Questions and answers on a minibinder for a phosphopantetheine attachment site

What chemical problem does this site pose? The target is a phosphopantetheine attachment site from Alteromonadales, a small domain whose conserved serine, here Ser37, typically carries the phosphopantetheine arm. Around that serine, target residues Met38, Ile40, Met41, Leu44 and Met45 form a greasy helical surface, and Leu60, Ala62 and Phe65 add a second oily patch. Acidic residues Glu31, Glu34, Asp36 and Glu48 lie close by. A binder must therefore cover oily side chains while answering negative charge at their edges. No laboratory affinity data support what follows: structures and outcomes alike are computed.

Target sequence: MNLEIQLKTILKNVLNQNTNHFTLQSPLLGEYAELDSMGIMSLLMQIESDLKIDINAINLTAETFETFGSLLQNIQFSLSHIDSAA

What does the first parent look like? It is a helical minibinder of 92 residues. Its Leu81, Leu84, Leu85 and Ile88, on helix 4, cover much of the oily surface, while Lys69 and Arg72, on helix 3, form salt bridges with target Glu48.

Starting binder sequence: SEEDELLIRFIRLVERLRRRNIERLEELAEAGGDPYAPRRNGKPYTLEEVEKRLNKHRNPDNFRRRKEKAERMDPDQIEQLIDLLEEIEASR

Computed backbone of the complex, before any changes:
Amino acid sequence: MNLEIQLKTILKNVLNQNTNHFTLQSPLLGEYAELDSMGIMSLLMQIESDLKIDINAINLTAETFETFGSLLQNIQFSLSHIDSAA
Amino acid sequence: SEEDELLIRFIRLVERLRRRNIERLEELAEAGGDPYAPRRNGKPYTLEEVEKRLNKHRNPDNFRRRKEKAERMDPDQIEQLIDLLEEIEASR
Repeated sequence: MNLEIQLKTILKNVLNQNTNHFTLQSPLLGEYAELDSMGIMSLLMQIESDLKIDINAINLTAETFETFGSLLQNIQFSLSHIDSAA
Repeated sequence: SEEDELLIRFIRLVERLRRRNIERLEELAEAGGDPYAPRRNGKPYTLEEVEKRLNKHRNPDNFRRRKEKAERMDPDQIEQLIDLLEEIEASR
């Protein structure tokens, strides 16, 4: 819940539009002109900065960025694995 | 070194992509519309939004920030990121 809201806020900044309505099925990659290669760079940098996630722990494939849900789940999985490995 | 070569390759890729985005946004500003955005499920850009994006891409601090972050990445992650960026650019 907390992470979902934070990710929507990050996406709002990258996409320059309201994201409150996003669901897990909301498409991302290919849906927004802002979310091109440079937009993905901005998104990753903001995720690392705002969510304190090590970018090395994120699965950097197109599948990760297909929908809001796939991105959120990848971030949640990355956080869970870091905590478990520690 | 191989790690240095990967970093240089990444930086060159990002600069090429940045330049292409600036060119696209400049065409947008001249045309008064974005033929890609309306037809790709995005909302049409206003001139103010186009100028805001241009300022972001032209900002030299963003280049330094990207370089610094890439320097902290593992080589395998840099390769994955390069592949991802190229895949996105190839699909438009």

What happens with Leu17 to Met and Asn21 to Tyr together, both on binder helix 1? In the parent, Leu17 packs against target Met38 and Asn21 hydrogen-bonds to target Asp36. The pair is predicted to weaken binding, so the parent stays. Met17 reaches both Ser37 and Met38, but Tyr21 now rests on Met38 and the hydrogen bond to Asp36 is gone. Losing a polar partner for that charged residue may be the cost, though the two mutations can't be separated.

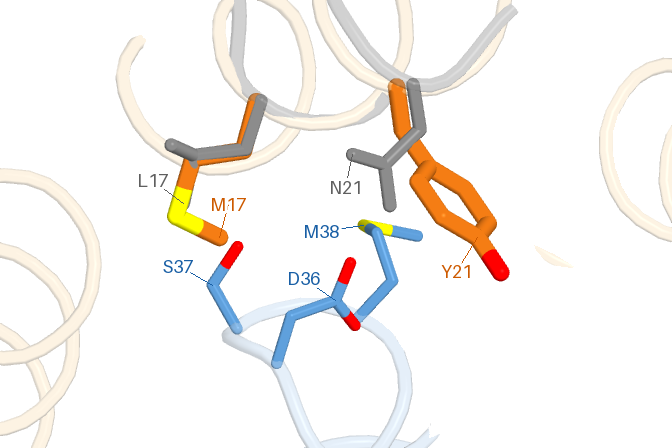
Close-up of Leu17 to Met and Asn21 to Tyr, with the old side chains gray, the new ones orange and target residues Asp36, Ser37 and Met38 blue. In every panel, a dashed line is a polar contact in that particular model; the discussion ignores those that don't recur across predictions.

What if polar groups replace two of the binder's leucines, with Leu17 to Asn on helix 1 and Leu81 to Asp on helix 4? Leu17 covers target Met38, and Leu81 sits against Met41 and Leu60. This design is predicted to weaken binding severely, and the parent is kept. The model no longer settles on a reliable placement, so there are no new contacts to read. Putting a polar and a charged group where oily ones sat is a likely reason, shared between the two mutations.

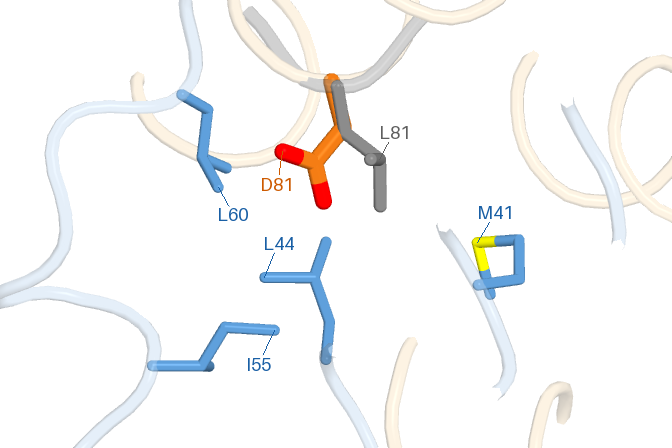
Close-up of Leu81 to Asp, the variant laid onto the earlier design's pose, with target residues Met41, Leu44, Ile55 and Leu60.

Can smaller or reshaped oily side chains do the same job? This design combines Met73 to Leu, in a loop, with Leu84 to Ala, on helix 4. Met73 touches target Ile55, while Leu84 fills a patch made by Leu60, Thr61, Ala62 and Phe65. Binding is predicted to weaken greatly, and the parent remains. Again no dependable pose emerges. Alanine is too short to fill leucine's space, which probably matters, but this pair alone doesn't prove it.

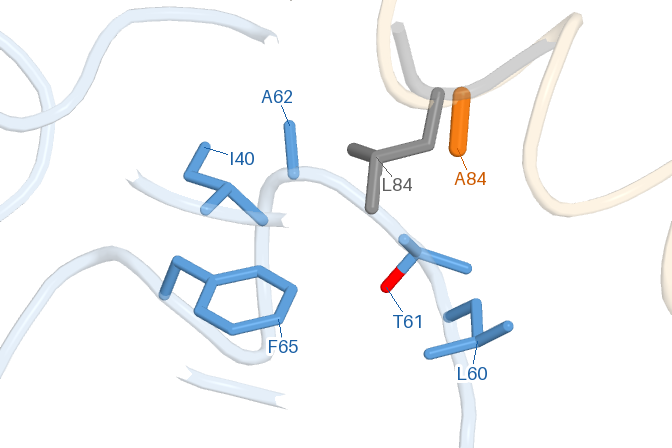
Close-up of Leu84 to Ala, with target residues Ile40, Leu60, Thr61, Ala62 and Phe65.

Does an aromatic ring help at the rim? Here Leu17 to Met is joined by Asn41 to Tyr, in a binder loop. Leu17 packs on target Met38, and Asn41 lies against Glu31. The pair is predicted to weaken binding, leaving the parent in place. Met17 again spans Ser37 and Met38, and Tyr41 moves to target Tyr32, while binder Gln77 loses one hydrogen bond, to the backbone of Ile55. These modest shifts don't clearly explain the result or show which mutation matters more.

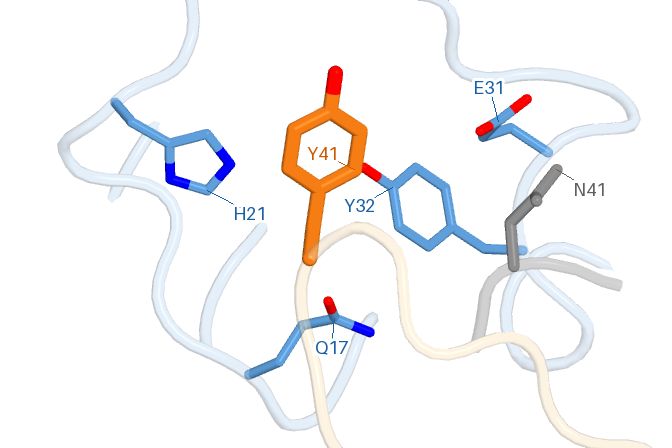
Close-up of Asn41 to Tyr, the old binder laid onto the new pose, with target residues Gln17, His21, Glu31 and Tyr32.

How does the site respond to changed charges, with Arg18 to Lys on helix 1 and Lys69 to Glu on helix 3? Arg18 packs on target Met38; Lys69 touches Met45 and pairs its positive charge with Glu48. The outcome is a predicted weakening of binding, and the parent is unchanged. Lys18 hardly reaches Met38, and Glu69 still touches Met45 but sets its negative charge close to that of Glu48. Repulsion there is a plausible reason, though Lys18 may contribute.

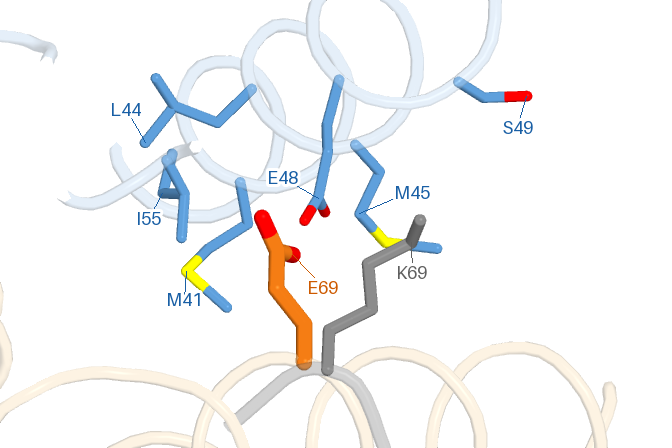
Close-up of Lys69 to Glu, with target residues Met41, Leu44, Met45, Glu48, Ser49 and Ile55.

Can a residue that scarcely meets the target still matter? The mutation is Ala37 to Pro, in a binder loop where Ala37 only grazes target Ala33. It is predicted to weaken binding, so the parent carries on. Pro37 grazes Ala33 just as before, and the contacts offer no explanation. Proline restricts the backbone, so a strained loop is one possibility.

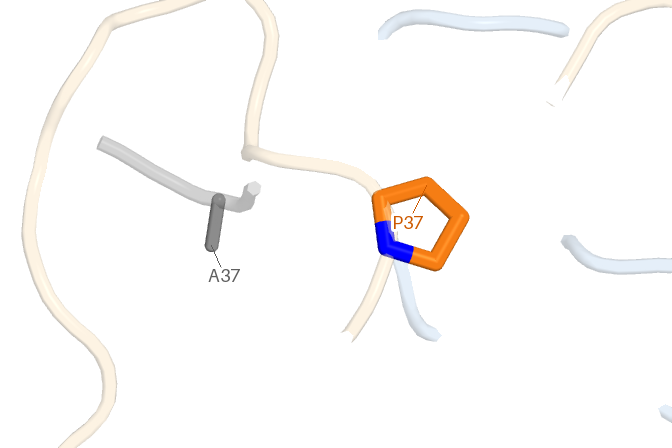
Close-up of Ala37 to Pro, the old binder laid onto the new pose, with no target residue close enough to be drawn.

What if the side chain at loop position 41 is removed, by Asn41 to Gly? Asn41 packs on target Glu31. Predicted binding stays about the same, and the parent is retained. Gly41 makes a backbone-to-backbone hydrogen bond with Glu31, which may make up for the missing side chain.

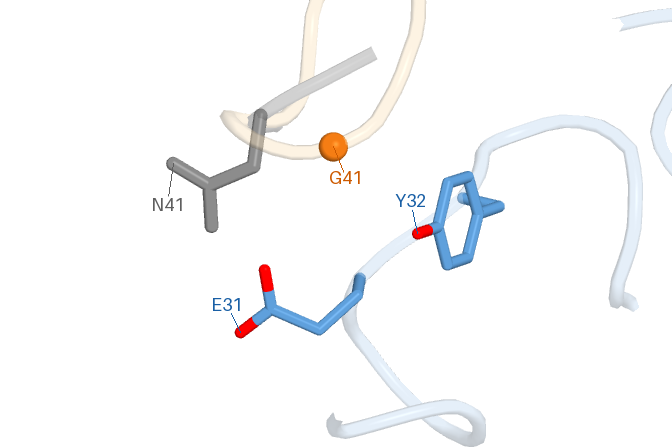
Close-up of Asn41 to Gly, the old binder laid onto the new pose, with target residues Glu31 and Tyr32.

What does Lys69 to Tyr do, on helix 3? In the parent, Lys69 packs on target Met45 and Glu48 and forms a salt bridge with Glu48. The mutation is predicted to strengthen binding, and this design becomes the new parent. Tyr69 gives up the salt bridge but lies against Met41, Leu44, Met45, Glu48 and Ile55. A broad aromatic ring suits this mostly oily pocket, and binder Arg72 is still there to answer Glu48.

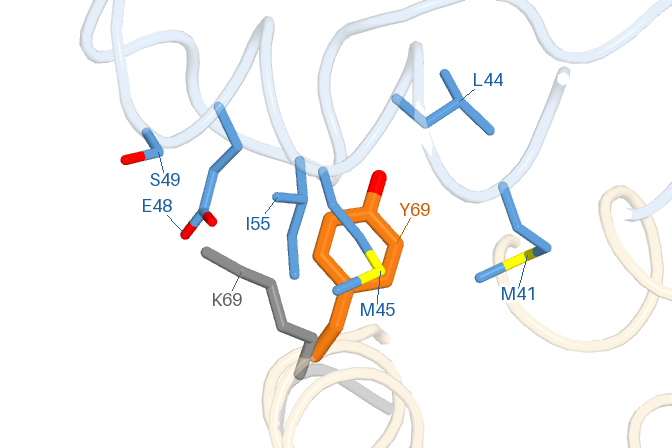
Close-up of Lys69 to Tyr, with target residues Met41, Leu44, Met45, Glu48, Ser49 and Ile55.

Would another tyrosine on helix 4 do likewise? This design pairs Leu81 to Tyr with Glu89 to Asp. Leu81 packs on target Met41 and Leu60, and Glu89 hydrogen-bonds to Ser37 through its backbone. Binding is predicted to weaken by a wide margin, and the parent holds. Tyr81 touches Met41, Leu44 and Leu60, yet Asp89 has no steady contact, and binder Phe10, Leu17 and Asn21 lose theirs with Met41, Met38 and Asp36. The larger ring may push helix 1 away, but Asp89 could share the blame.

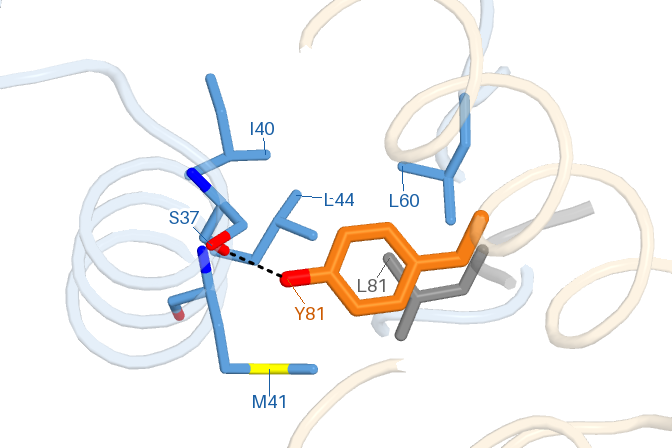
Close-up of Leu81 to Tyr, with target residues Ser37, Ile40, Met41, Leu44 and Leu60.

Is there anything to gain near the end of helix 4, with Ser91 to Arg? Ser91 has no lasting contact with the target. The mutation is predicted to leave binding about the same, and the parent stays. Arg91 forms a salt bridge with target Glu66, but a charge pair at an exposed edge often adds little, because both partners give up water.

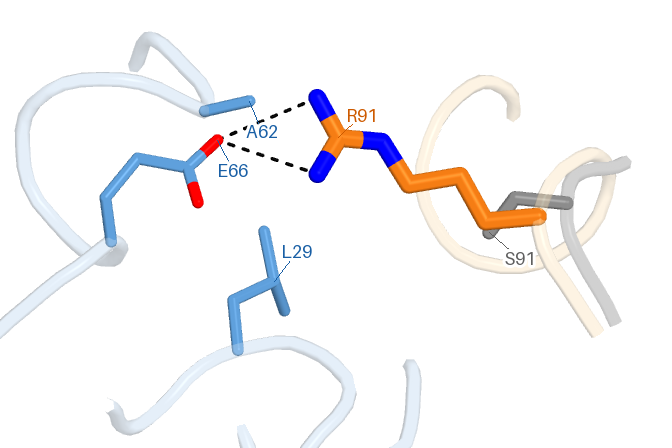
Close-up of Ser91 to Arg, with target residues Leu29, Ala62 and Glu66.

And if Ser91 to Arg comes with His57 to Arg, on helix 2? His57 packs on target Met38, while Ser91 is free of steady contacts. Little change in binding is predicted, and the parent is kept. Arg57 holds on to Met38 and adds a salt bridge with Asp36, while Arg91 only brushes Leu29 and Ala62. Binder Tyr69 loses its touch on Met41, which may offset the new charge pair.

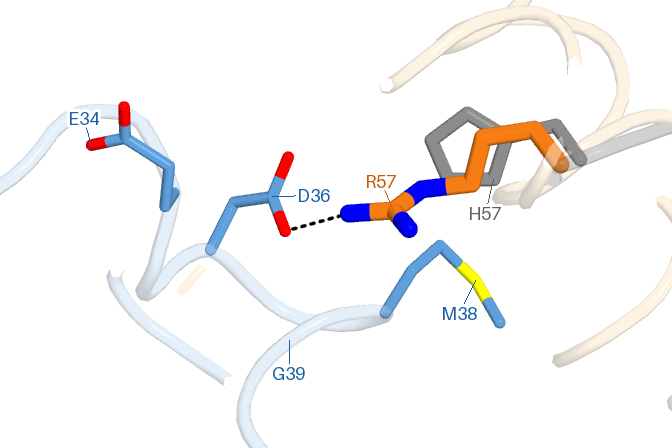
Close-up of His57 to Arg, with target residues Glu34, Asp36, Met38 and Gly39.

Is an oily side chain better than a charged one at position 18, on helix 1? Arg18 to Met is tried alone; Arg18 packs on target Met38. Predicted binding is essentially unchanged, and the parent continues. Met18 covers Met38 too, while binder Val14 and His57 no longer do, so one contact may simply replace others.

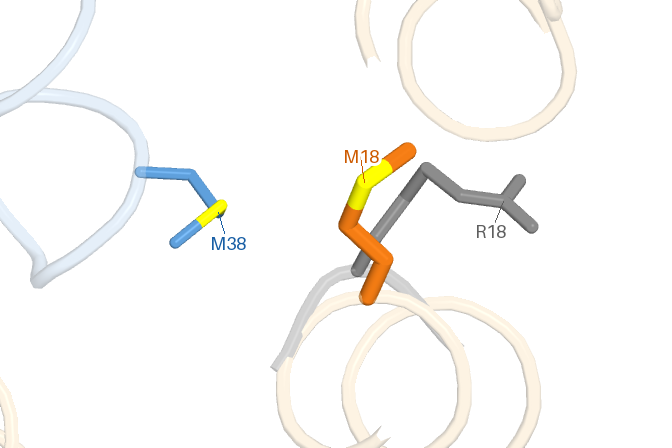
Close-up of Arg18 to Met, with target residue Met38.

What do two conservative mutations do, Arg65 to Lys on helix 3 and Met73 to Val in the loop? Arg65 packs on target Met45 and Met73 on Ile55. Together they are predicted to weaken binding, and the parent stands. Lys65 scarcely meets Met45, and Val73 only skims Ile55 and Asn56. Valine's shorter side chain probably reaches less well, though Lys65 may also play a part.

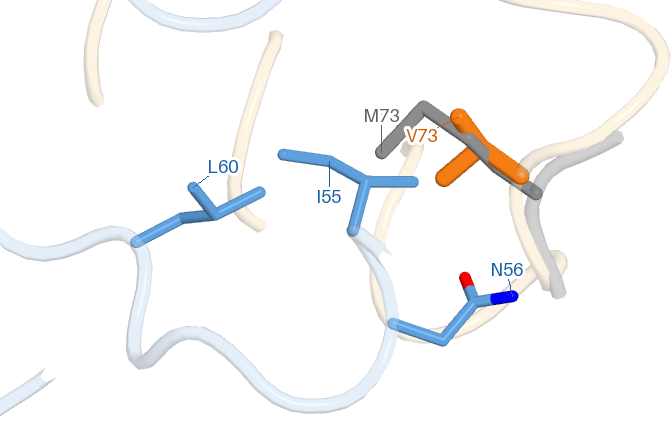
Close-up of Met73 to Val, with target residues Ile55, Asn56 and Leu60.

What does Leu84 to Ser show, with nothing else altered? Leu84, on helix 4, packs on target Leu60, Thr61, Ala62 and Phe65. The mutation is predicted to weaken binding drastically, so the parent remains. The model finds no trustworthy pose. Serine is small and polar, a poor filler for an oily patch, and here no second mutation can share the blame.

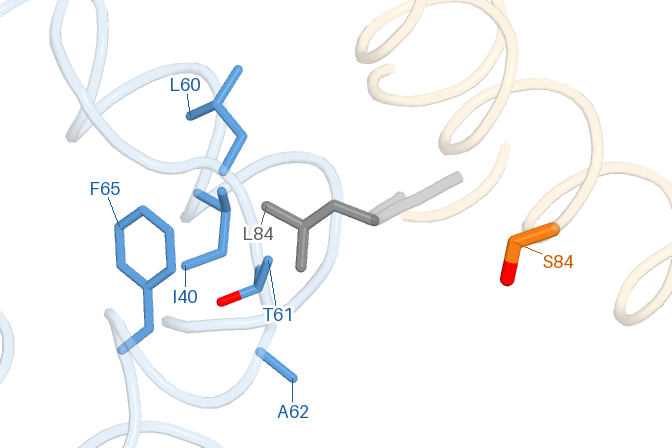
Close-up of Leu84 to Ser, the variant laid onto the earlier design's pose, with target residues Ile40, Leu60, Thr61, Ala62 and Phe65.

What of Arg66 to Lys, on helix 3, with Gln80 to Arg, on helix 4? Arg66 packs on target Met38, Met41 and Met45; Gln80 packs on Leu60 and hydrogen-bonds to its backbone. The pair is predicted to strengthen binding and becomes the new parent. Lys66 keeps all three methionine contacts, while Arg80 merely brushes Leu60. The contacts don't account for the gain, nor can it be assigned to either mutation.

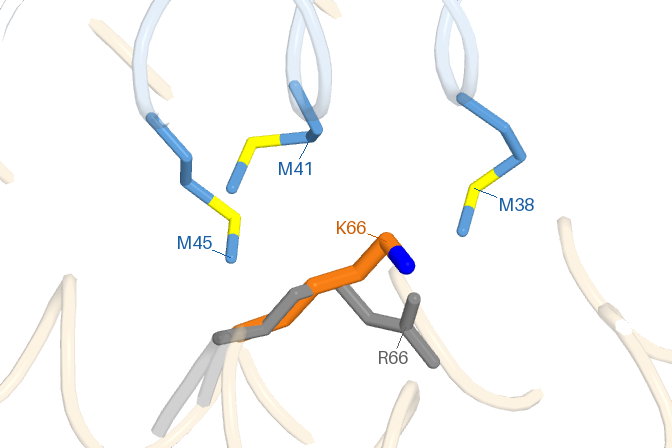
Close-up of Arg66 to Lys, with target residues Met38, Met41 and Met45.

What if position 66 goes back, Lys66 to Arg, together with Arg18 to His on helix 1? Lys66 touches target Met38, Met41 and Met45, and Arg18 just grazes Met38. This design is predicted to weaken binding, and the parent is kept. Arg66 loses Met41, His18 still only grazes Met38, and binder Asn21 and Tyr45 drop their hydrogen bonds to Asp36 and Glu34. Fewer polar links to these acidic residues may be the reason, but either mutation could be behind it.

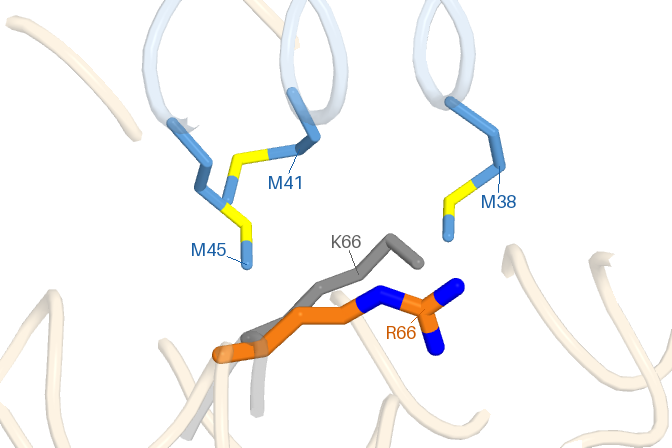
Close-up of Lys66 to Arg, with target residues Met38, Met41 and Met45.

Does Arg18 to Met behave differently beside Lys56 to Glu, on helix 2? Arg18 just grazes target Met38, and Lys56 has no steady contact. The pair is predicted to strengthen binding and is carried forward as the parent. Met18 packs on Met38, Glu56 still touches nothing on the target, and binder Arg53 gains a salt bridge with Asp36. Binder Tyr45, however, loses Glu34. Met18 suits its oily neighbor, but it changed little when tried alone in an earlier parent, so the share owed to each mutation stays open.

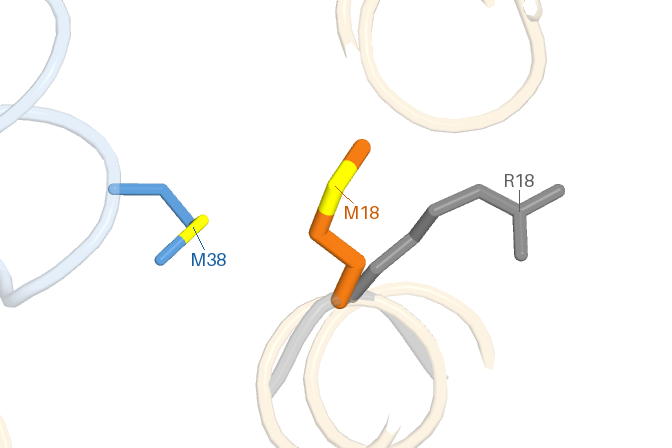
Close-up of Arg18 to Met, with target residue Met38.

Which design is best overall? It is this latest parent, carrying Arg18 to Met, Lys56 to Glu, Arg66 to Lys, Lys69 to Tyr and Gln80 to Arg. It is predicted to bind far more strongly than the starting design.

Best binder sequence: SEEDELLIRFIRLVERLMRRNIERLEELAEAGGDPYAPRRNGKPYTLEEVEKRLNEHRNPDNFRRKKEYAERMDPDQIERLIDLLEEIEASR

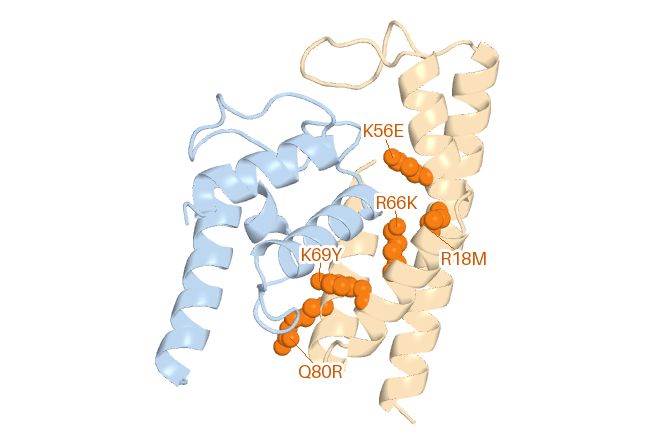
The whole final complex, with the target pale blue, the binder pale orange and the side chains that differ from the start shown as orange spheres.

What does this target want from a binder? The predictions favor a firm oily core. Leucine at binder position 84 is the clearest need: serine alone is predicted to be very damaging, and alanine appears in a similarly poor pair. Leucine also looks best at 81 and 17, and methionine at 73, though every replacement there was tried alongside another mutation. At position 69, a broad aromatic side chain is favored over lysine, while glutamate, beside target Glu48, appears only in a weakened pair.

Around that core, the predictions favor polar or positive groups facing the acidic residues: Asn21 and Arg53 toward Asp36, and Arg72 toward Glu48. Position 18 accepts methionine, and lysine at 66 occurs in the better designs, without proof that it is the cause. Positions 41, 57 and 91 tolerate some change, but the new contacts tried there bring no clear predicted gain. What to avoid is shrinking or adding polarity at 84, proline at 37, and the assumption that more contacts, or a second large ring, must mean stronger binding.